A tryptophan in a loop, just past the end of a helix, is the most distinctive residue of this site on the ribonuclease P protein component from Myxococcota. Its broad indole ring offers a binder a surface to pack against, while the backbone around it offers partners for hydrogen bonds.

Target sequence: MSKEARLRQRAEYLAVQSDGTKLHGRHVLAIARKRPAPDLVGRLGITVTKKVGNAVVRNRIRRLLREWLRTNGWVPTGWDMVLVAKDSAARQLHPSDFAPDLTKILRHLS

Starting nanobody (VHH): QVQLQESGGGLVQPGGSLRLSCAASGTDSNIAQMGWYRQAPGKERELVASINRLLIANYAESVEGRFTISRDNVKNTLYLQMNSLKPEDTAMYYCRDQIRGSWGQGTQVTVSS

Computed backbone of the complex, before any changes:
């Protein structure tokens, strides 16, 4: 995945979180904001706080979310999106466990 | 590696229709997100439409309602149905793998009376 497809700086995360539209799923909250131009690649940020689990659990959640999106459909072009893991994400073990949330989120941003 | 090959461009009168195709081939031809872009003379390349494997589509405002993006996940082929064509739609149209960033060679669409 190219570096262009991920939010990398805290300022980028904060920009999305301050102005973005919130979309609730069972295991994740999505916060999405349109980019300045509609042809810019979609970018993904993932926030998993220590409340959700230890480092192994948090890294697993990040991996599962990125894997599902990379395989099925990335953040739509023209959007920045931050996924915030809810406590229930800690019990999910497969990318498909996030499919209902992520499919609904992607349909809404289209 | 993936290779993208566009076809279906041509000359058409205003109000006409064209259907573009983009065949994806290679070992990684299962592309999660694909798009059509266009570039008119003297302008920058711009996004026209995009679609993912779940068939969720997005359109530039200038083409919404007139163009339809679709894909066949079995054949790994991307389509763009262009209806109600206008002279401002004249451009070289490119297929793109939006995950890997790779481009097709382009197919010319010319809308002229």
């Amino acid at each position: 995945m190219s570096k262009e497809a991920r939010l990398r700086q805290r300022a980028e995360y904060l920009a999305v979180q301050s102005d973005g539209t919130k979309l609730h799923g069972r295991h994740v909250l999505a916060i999405a904001r349109k980019r300045p131009a509609p042809d810019l690649v979609g970018r993904l940020g993932i926030t998993v706080t220590k409340k959700v689990g230890n480092a192994v659990v948090r890294n697993r959640i990040r991996r599962l979310l990125r894997e599902w999106l990379r395989t099925n459909g990335w953040v739509p072009t023209g959007w920045d999106m931050v996924l915030v893991a809810k406590d229930s994400a800690a019990r999910q073990l497969h990318p498909s466990d996030f499919a209902p949330d992520l499919t609904k989120i992607l349909r809404h941003l289209s | 590696q993936v290779q993208l090959q566009e076809s279906g461009g041509g000359l058409v009168q205003p109000g006409g229709s064209l259907r573009l195709s983009c065949a994806a081939s290679g070992t990684d031809s299962n592309i999660a997100q694909m798009g059509w872009y266009r570039q008119a003379p003297g302008k920058e390349r711009e996004l026209v439409a995009s679609i993912n494997r779940l068939l969720i589509a997005n359109y530039a405002e200038s083409v919404e309602g007139r163009f339809t993006i679709s894909r066949d996940n079995v054949k790994n082929t991307l389509y763009l149905q262009m209806n109600s064509l206008k002279p401002e739609d004249t451009a070289m149209y490119y297929c793109r793998d939006q995950i890997r960033g790779s481009w097709g060679q382009g197919t010319q669409v010319t809308v002229s009376s």

Residues are numbered sequentially along each chain, not by an antibody scheme. Every structure and outcome here came from computational prediction, with nothing measured at the bench.

In the starting model, the binder's CDR1 residue Gln33 and CDR3 residue Ile99 lay against that tryptophan, the target's Trp74. CDR2 ran from the target's Asn72 and Gly73 to the helix carrying Thr103, Leu106 and Arg107. Each mutant was built on the best design so far and compared with it.

## Mutant 1: S50N and L54I

The CDR2 edits S50N and L54I together scored below the starting design. The binder's Ser50 had only grazed the target's Thr77, whereas Leu54 had packed against the target's Trp68 and Thr103. The mutant could not be placed with confidence, so the effect of a larger polar group at 50 could not be separated from that of altered branching at 54.

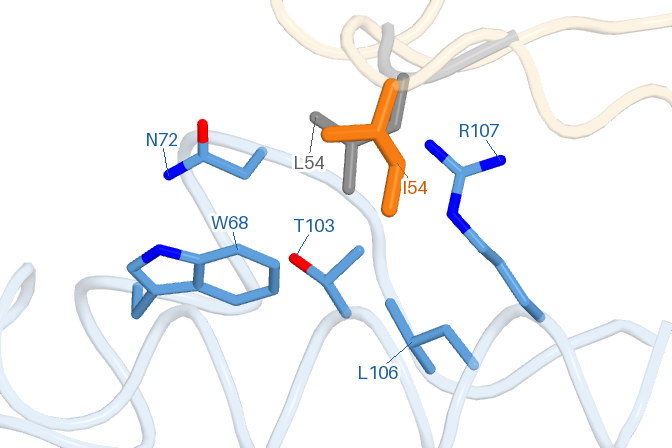
The L54I edit near the target's Trp68, Asn72 and Thr103, with the old side chain gray, the new one orange and target residues blue. Dashes in these pictures mark polar contacts in a single prediction; the description keeps to bonds found in a majority of the models.

## Mutant 2: Q33L

Q33L, in CDR1, also scored below the start. The binder's Gln33 had rested on the target's Trp74 and hydrogen-bonded to its backbone. Leucine's side chain cannot make that bond, which may have mattered in this design, although no reliable pose emerged to show it.

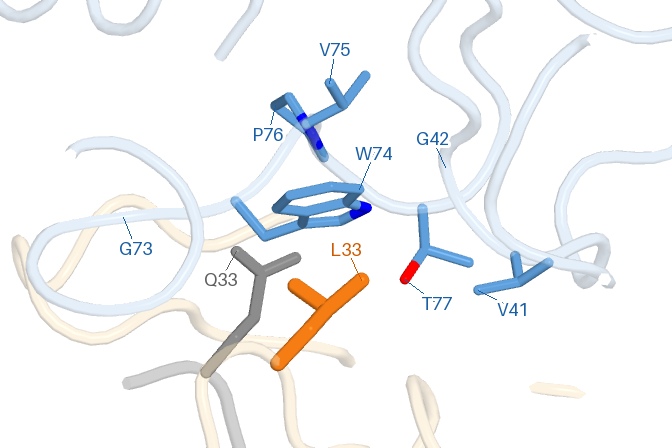
Q33L beside the target loop from Gly73 to Thr77.

## Mutant 3: L54V

With L54V, the nanobody scored below the starting design and its placement became uncertain. Valine is a carbon shorter than leucine and may have fallen short of the target's Trp68 and Thr103.

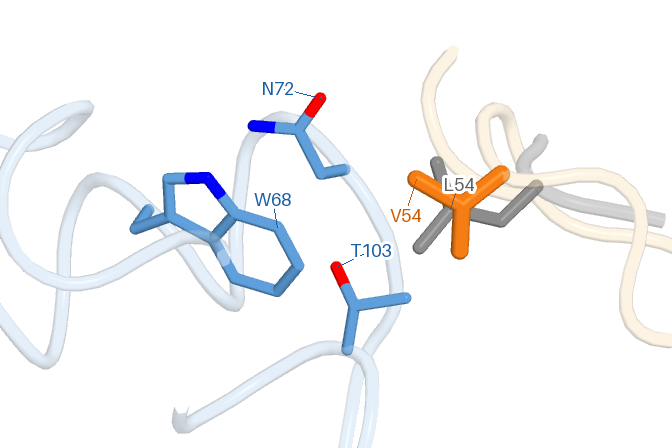
L54V with the target's Trp68, Asn72 and Thr103.

## Mutant 4: N58K and I99V

Combining N58K in CDR2 with I99V in CDR3 gave a mutant that scored far above the start. Lys58 packed on the target's Ser110, as asparagine had. Val99 stayed on the target's Trp74 but touched Glu4 in place of Met1.

Elsewhere, the binder's Gln33 gained a hydrogen bond to the backbone of the target's Val75, Leu54 reached the target's Asn72, and Arg100 met the target's Ser2. The whole nanobody seemed to have settled more closely, though neither edit could be credited alone. Both were carried forward.

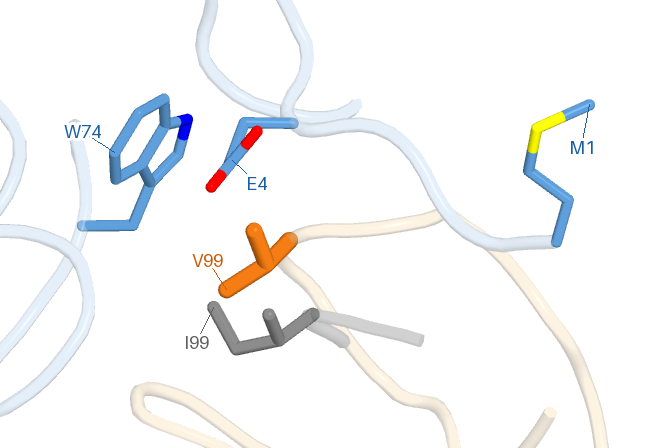
I99V among the target's Met1, Glu4 and Trp74.

## Mutant 5: A32G and Q33H

The CDR1 pair A32G and Q33H scored far below the best design so far. The binder's Ala32 had packed on the target's Arg70 and Gly73, and Gln33 had bonded to the backbone of Trp74 and Val75. Glycine removes a methyl group and loosens a loop, while histidine holds its polar atoms in a rigid ring. Either change might explain why no dependable pose was found.

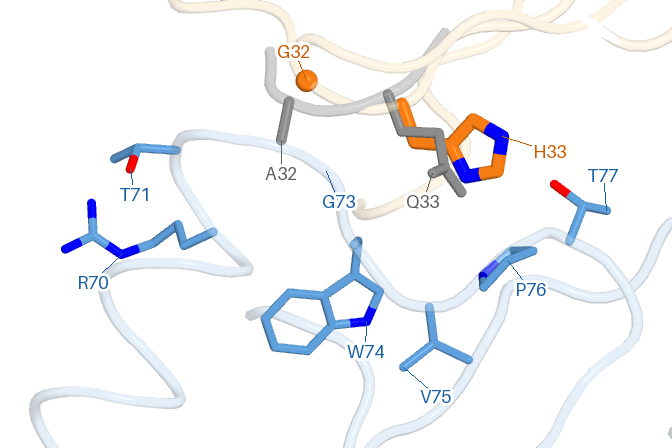
A32G and Q33H near the target's Arg70, Gly73, Trp74 and Val75.

## Mutant 6: Q98F

Q98F, in CDR3, scored far below the best design so far. Phenylalanine packed on the target's Thr77 as glutamine had, but the surroundings shifted. The binder's Gln33 and Arg96 lost their bonds to the backbone of the target's Val75 and Asp39, respectively, and Val99 left Glu4.

New contacts formed, from the binder's Tyr37 and Leu47 to the target's Asp39 and from Lys58 to the backbone of Thr77, yet they did not compensate. The bulky ring probably nudged the nanobody into a poorer position.

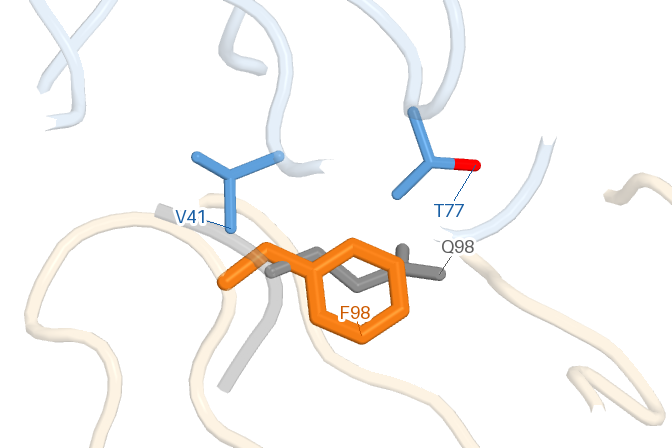
Q98F next to the target's Val41 and Thr77.

## Mutant 7: Q33L

Q33L, now made alongside Lys58 and Val99, scored above the best design so far and was kept. Position 33 gave up its contact with the target's Trp74 and its bonds to the loop backbone, and packed on Pro76, whose nonpolar ring suits leucine. The binder's Leu54 regained the target's Thr103, while Arg100 packed on the target's Lys3 and formed a salt bridge with Glu4.

The same edit had lowered the starting design. Perhaps the intervening edits had seated the nanobody well enough to trade hydrogen bonds for hydrophobic packing. An edit's value depends on the sequence around it.

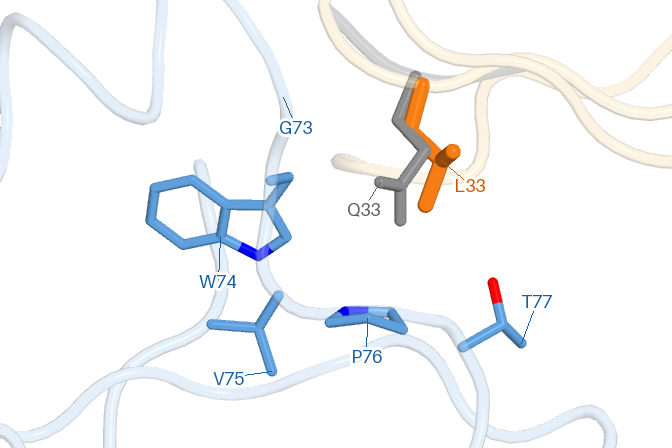
Q33L against the target's Trp74, Val75 and Pro76.

## Mutant 8: Q98N

The shortening edit Q98N scored far below the best design so far, leaving no trustworthy pose. In the parent, the binder's Gln98 both touched and hydrogen-bonded to the target's Thr77. Asparagine has the same amide on a shorter stalk, so reach was the likely problem. Together with Q98F, this suggested a need for a long, slender polar side chain.

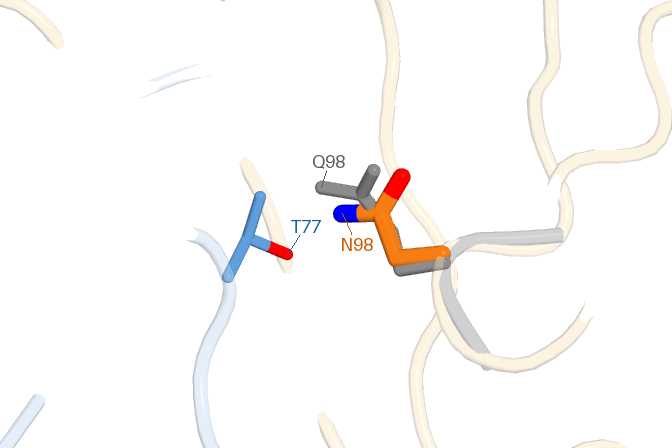
Q98N laid onto the earlier design's pose, beside the target's Thr77.

## Mutant 9: I56N

I56N, in CDR2, scored far below the best design so far. The binder's Ile56 had leaned on the target's Arg107, whose side chain is nonpolar for much of its length. An amide is a poor partner for such a surface, which may be why the mutant had no convincing placement.

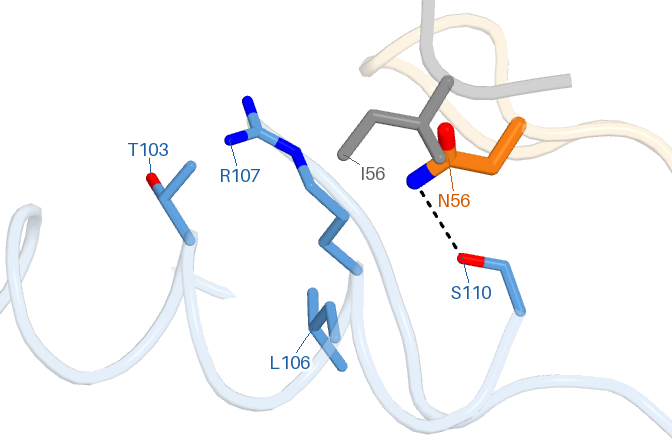
I56N facing the target's Thr103, Leu106, Arg107 and Ser110.

## Mutant 10: A32P

The A32P mutant scored about level with the best design so far and was not adopted. Proline packed on the target's Arg70 and Gly73 just as alanine had, although the binder's Leu54 slipped off Thr103. This spot in CDR1 apparently accepted either compact nonpolar residue.

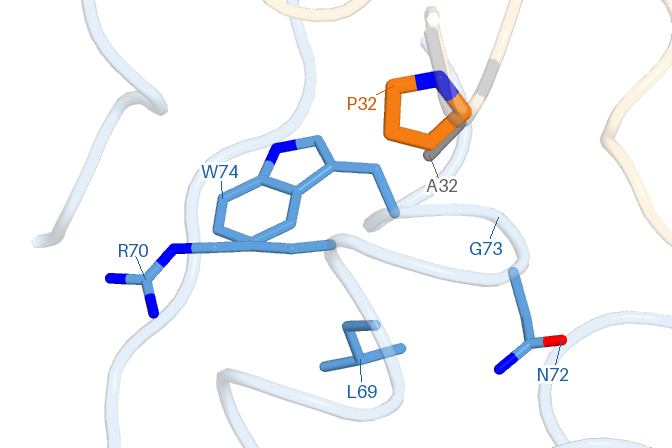
A32P near the target's Arg70 and Gly73.

## Mutant 11: R53Y

R53Y, in CDR2, scored far below the best design so far. The binder's Arg53 had hydrogen-bonded to the backbone of the target's Thr71, packed on Asn72, and paired with Asn72 backbone to backbone. Helix ends expose carbonyl oxygens that suit a positively charged donor. Tyrosine, stiff and neutral, probably could not fill that role, and its pose remained unresolved.

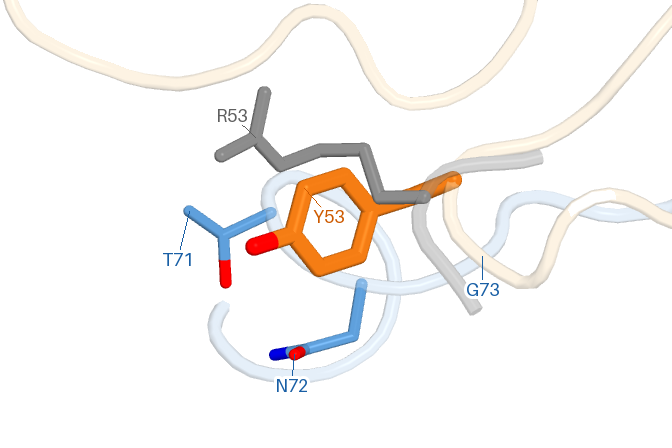
R53Y with the target's Thr71, Asn72 and Gly73.

## Mutant 12: R53H and R100W

Replacing two arginines, through R53H and R100W, produced a mutant that scored far below the best design so far. Histidine lacks the reach of the binder's Arg53 toward the target's Thr71. Tryptophan cannot reproduce the salt bridge between the binder's Arg100 and the target's Glu4. With paired edits and no reliable pose, the loss could not be divided between them.

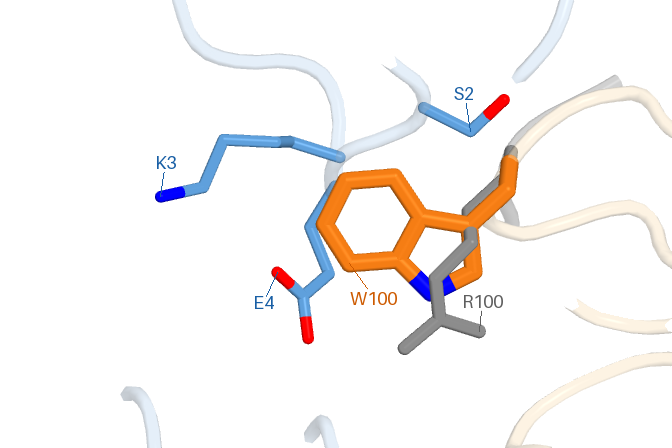
R100W laid onto the earlier design's pose, near the target's Ser2, Lys3 and Glu4.

## Mutant 13: N52L and V99P

N52L in CDR2 with V99P in CDR3 likewise scored far below the best design so far. The binder's Asn52 had sat against the target's Gly73, and Val99 against Glu4 and Trp74. Leucine could have been too greasy for the first site, or proline could have bent CDR3. The predicted complex was too uncertain to tell.

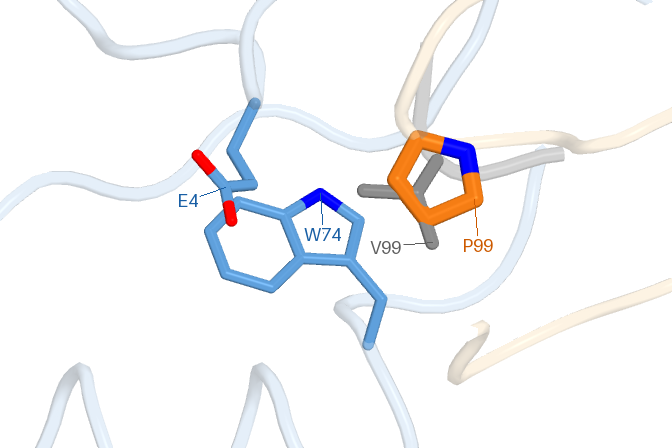
V99P laid onto the earlier design's pose, with the target's Glu4 and Trp74.

## Mutant 14: V99W

The much bulkier V99W scored far below the best design so far. The new indole kept the target's Trp74 and reached Met1 and Arg70, but no longer touched Glu4. Next door, the binder's Arg100 lost its contact with Lys3 and its salt bridge to Glu4, and Leu54 left the target's Thr103. The large ring seemed to win its own contacts at the expense of its neighbor's.

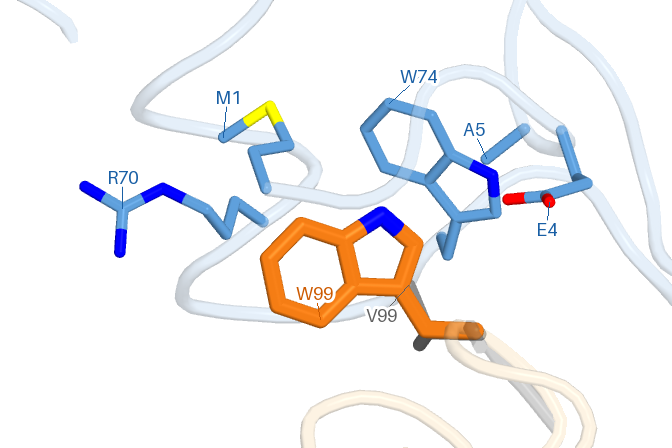
V99W among the target's Met1, Glu4, Arg70 and Trp74.

## Mutant 15: R96K

R96K preserved a positive charge in CDR3, yet scored far below the best design so far. The binder's Arg96 had hydrogen-bonded to the backbone of the target's Asp39, whereas lysine merely brushed Val41. The binder's Leu33 picked up the target's Trp74 and Lys58 bonded to the backbone of Thr77, but Leu54 lost Thr103. Arginine's length and broad guanidinium group appeared to matter beyond its charge.

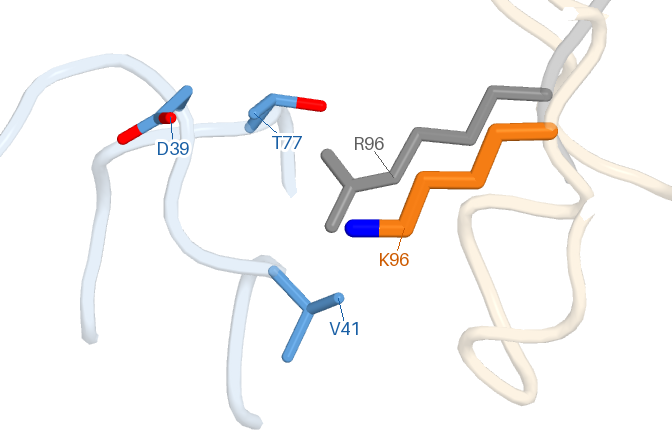
R96K near the target's Asp39, Val41 and Thr77.

## Mutant 16: R53E

The charge reversal R53E scored far below the best design so far and could not be docked convincingly. Glutamate cannot donate a hydrogen bond to the backbone of the target's Thr71, and the carbonyls at a helix end would be expected to repel it.

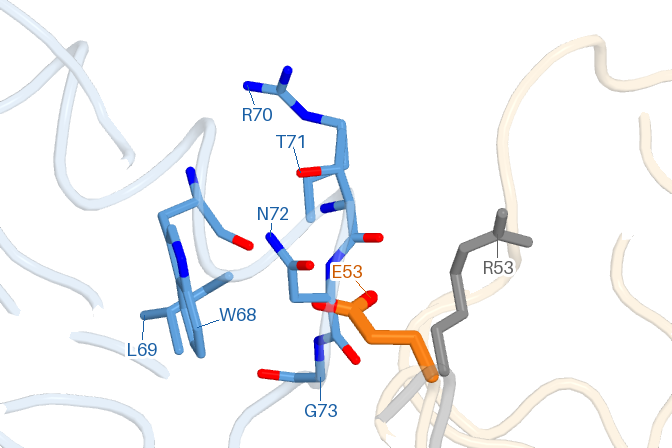
R53E laid onto the earlier design's pose, beside target residues Trp68 to Gly73.

## Mutant 17: R53Q

R53Q also scored far below the best design so far, again with an uncertain pose. Glutamine can donate hydrogen bonds, but it is shorter than arginine and uncharged. All the substitutions at this binder position were consistent with a need for reach and positive charge near the target's Thr71.

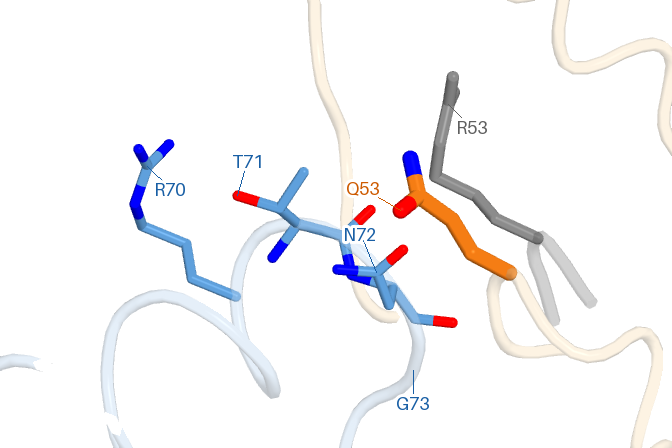
R53Q with the target's Arg70, Thr71, Asn72 and Gly73.

## Mutant 18: L54I

L54I, this time on its own, scored above the best design so far and was kept. Isoleucine retained leucine's packing on the target's Trp68, Asn72 and Thr103, and added a backbone-to-backbone hydrogen bond with Asn72. Branching close to the main chain may have steadied CDR2 in a suitable shape.

Valine shares that branching but is smaller, and it had been tried only in the starting design. The earlier drop with L54I could have reflected either the accompanying S50N or that different background.

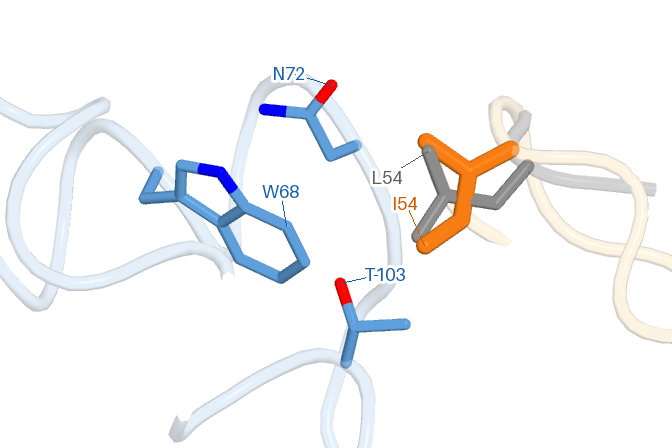
L54I against the target's Trp68, Asn72 and Thr103.

## What the target wants

The best design overall carried Q33L, L54I, N58K and I99V. It scored far above the start, and its interface was predicted with confidence.

Final sequence: QVQLQESGGGLVQPGGSLRLSCAASGTDSNIALMGWYRQAPGKERELVASINRILIAKYAESVEGRFTISRDNVKNTLYLQMNSLKPEDTAMYYCRDQVRGSWGQGTQVTVSS

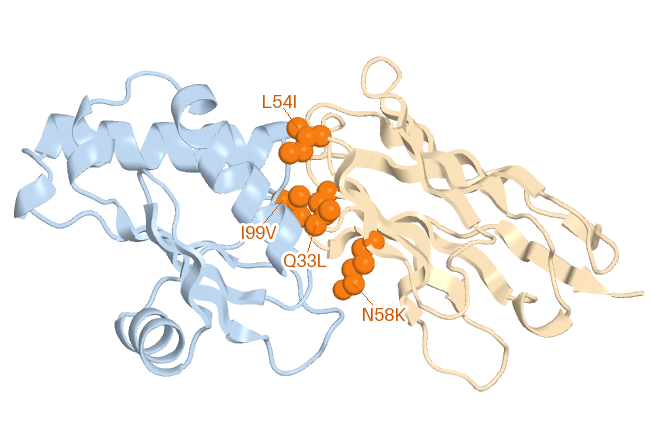
The final complex, with the target pale blue, the binder pale orange and the side chains that differ from the start as orange spheres.

The predictions favored long polar side chains at three binder positions: Arg53 for the target's backbone at Thr71 and Asn72, Arg96 for the backbone of Asp39, and Gln98 for Thr77. The binder's Arg100 supplied a salt bridge to the target's Glu4, though it was never edited alone.

Between these, the models preferred modest nonpolar residues: isoleucine at 54 against the target's Trp68 and Thr103, isoleucine at 56 against Leu106 and Arg107, valine at 99 against Trp74, and alanine or proline at 32. Leucine at 33, on the target's Pro76, helped only once Lys58 and Val99 were present, and those two were favored as a pair.

The changes to avoid, by these predictions, were aromatic bulk at 98 or 99, a polar residue at 56, and replacement of Arg53, Arg96 or Gln98, even by something chemically similar.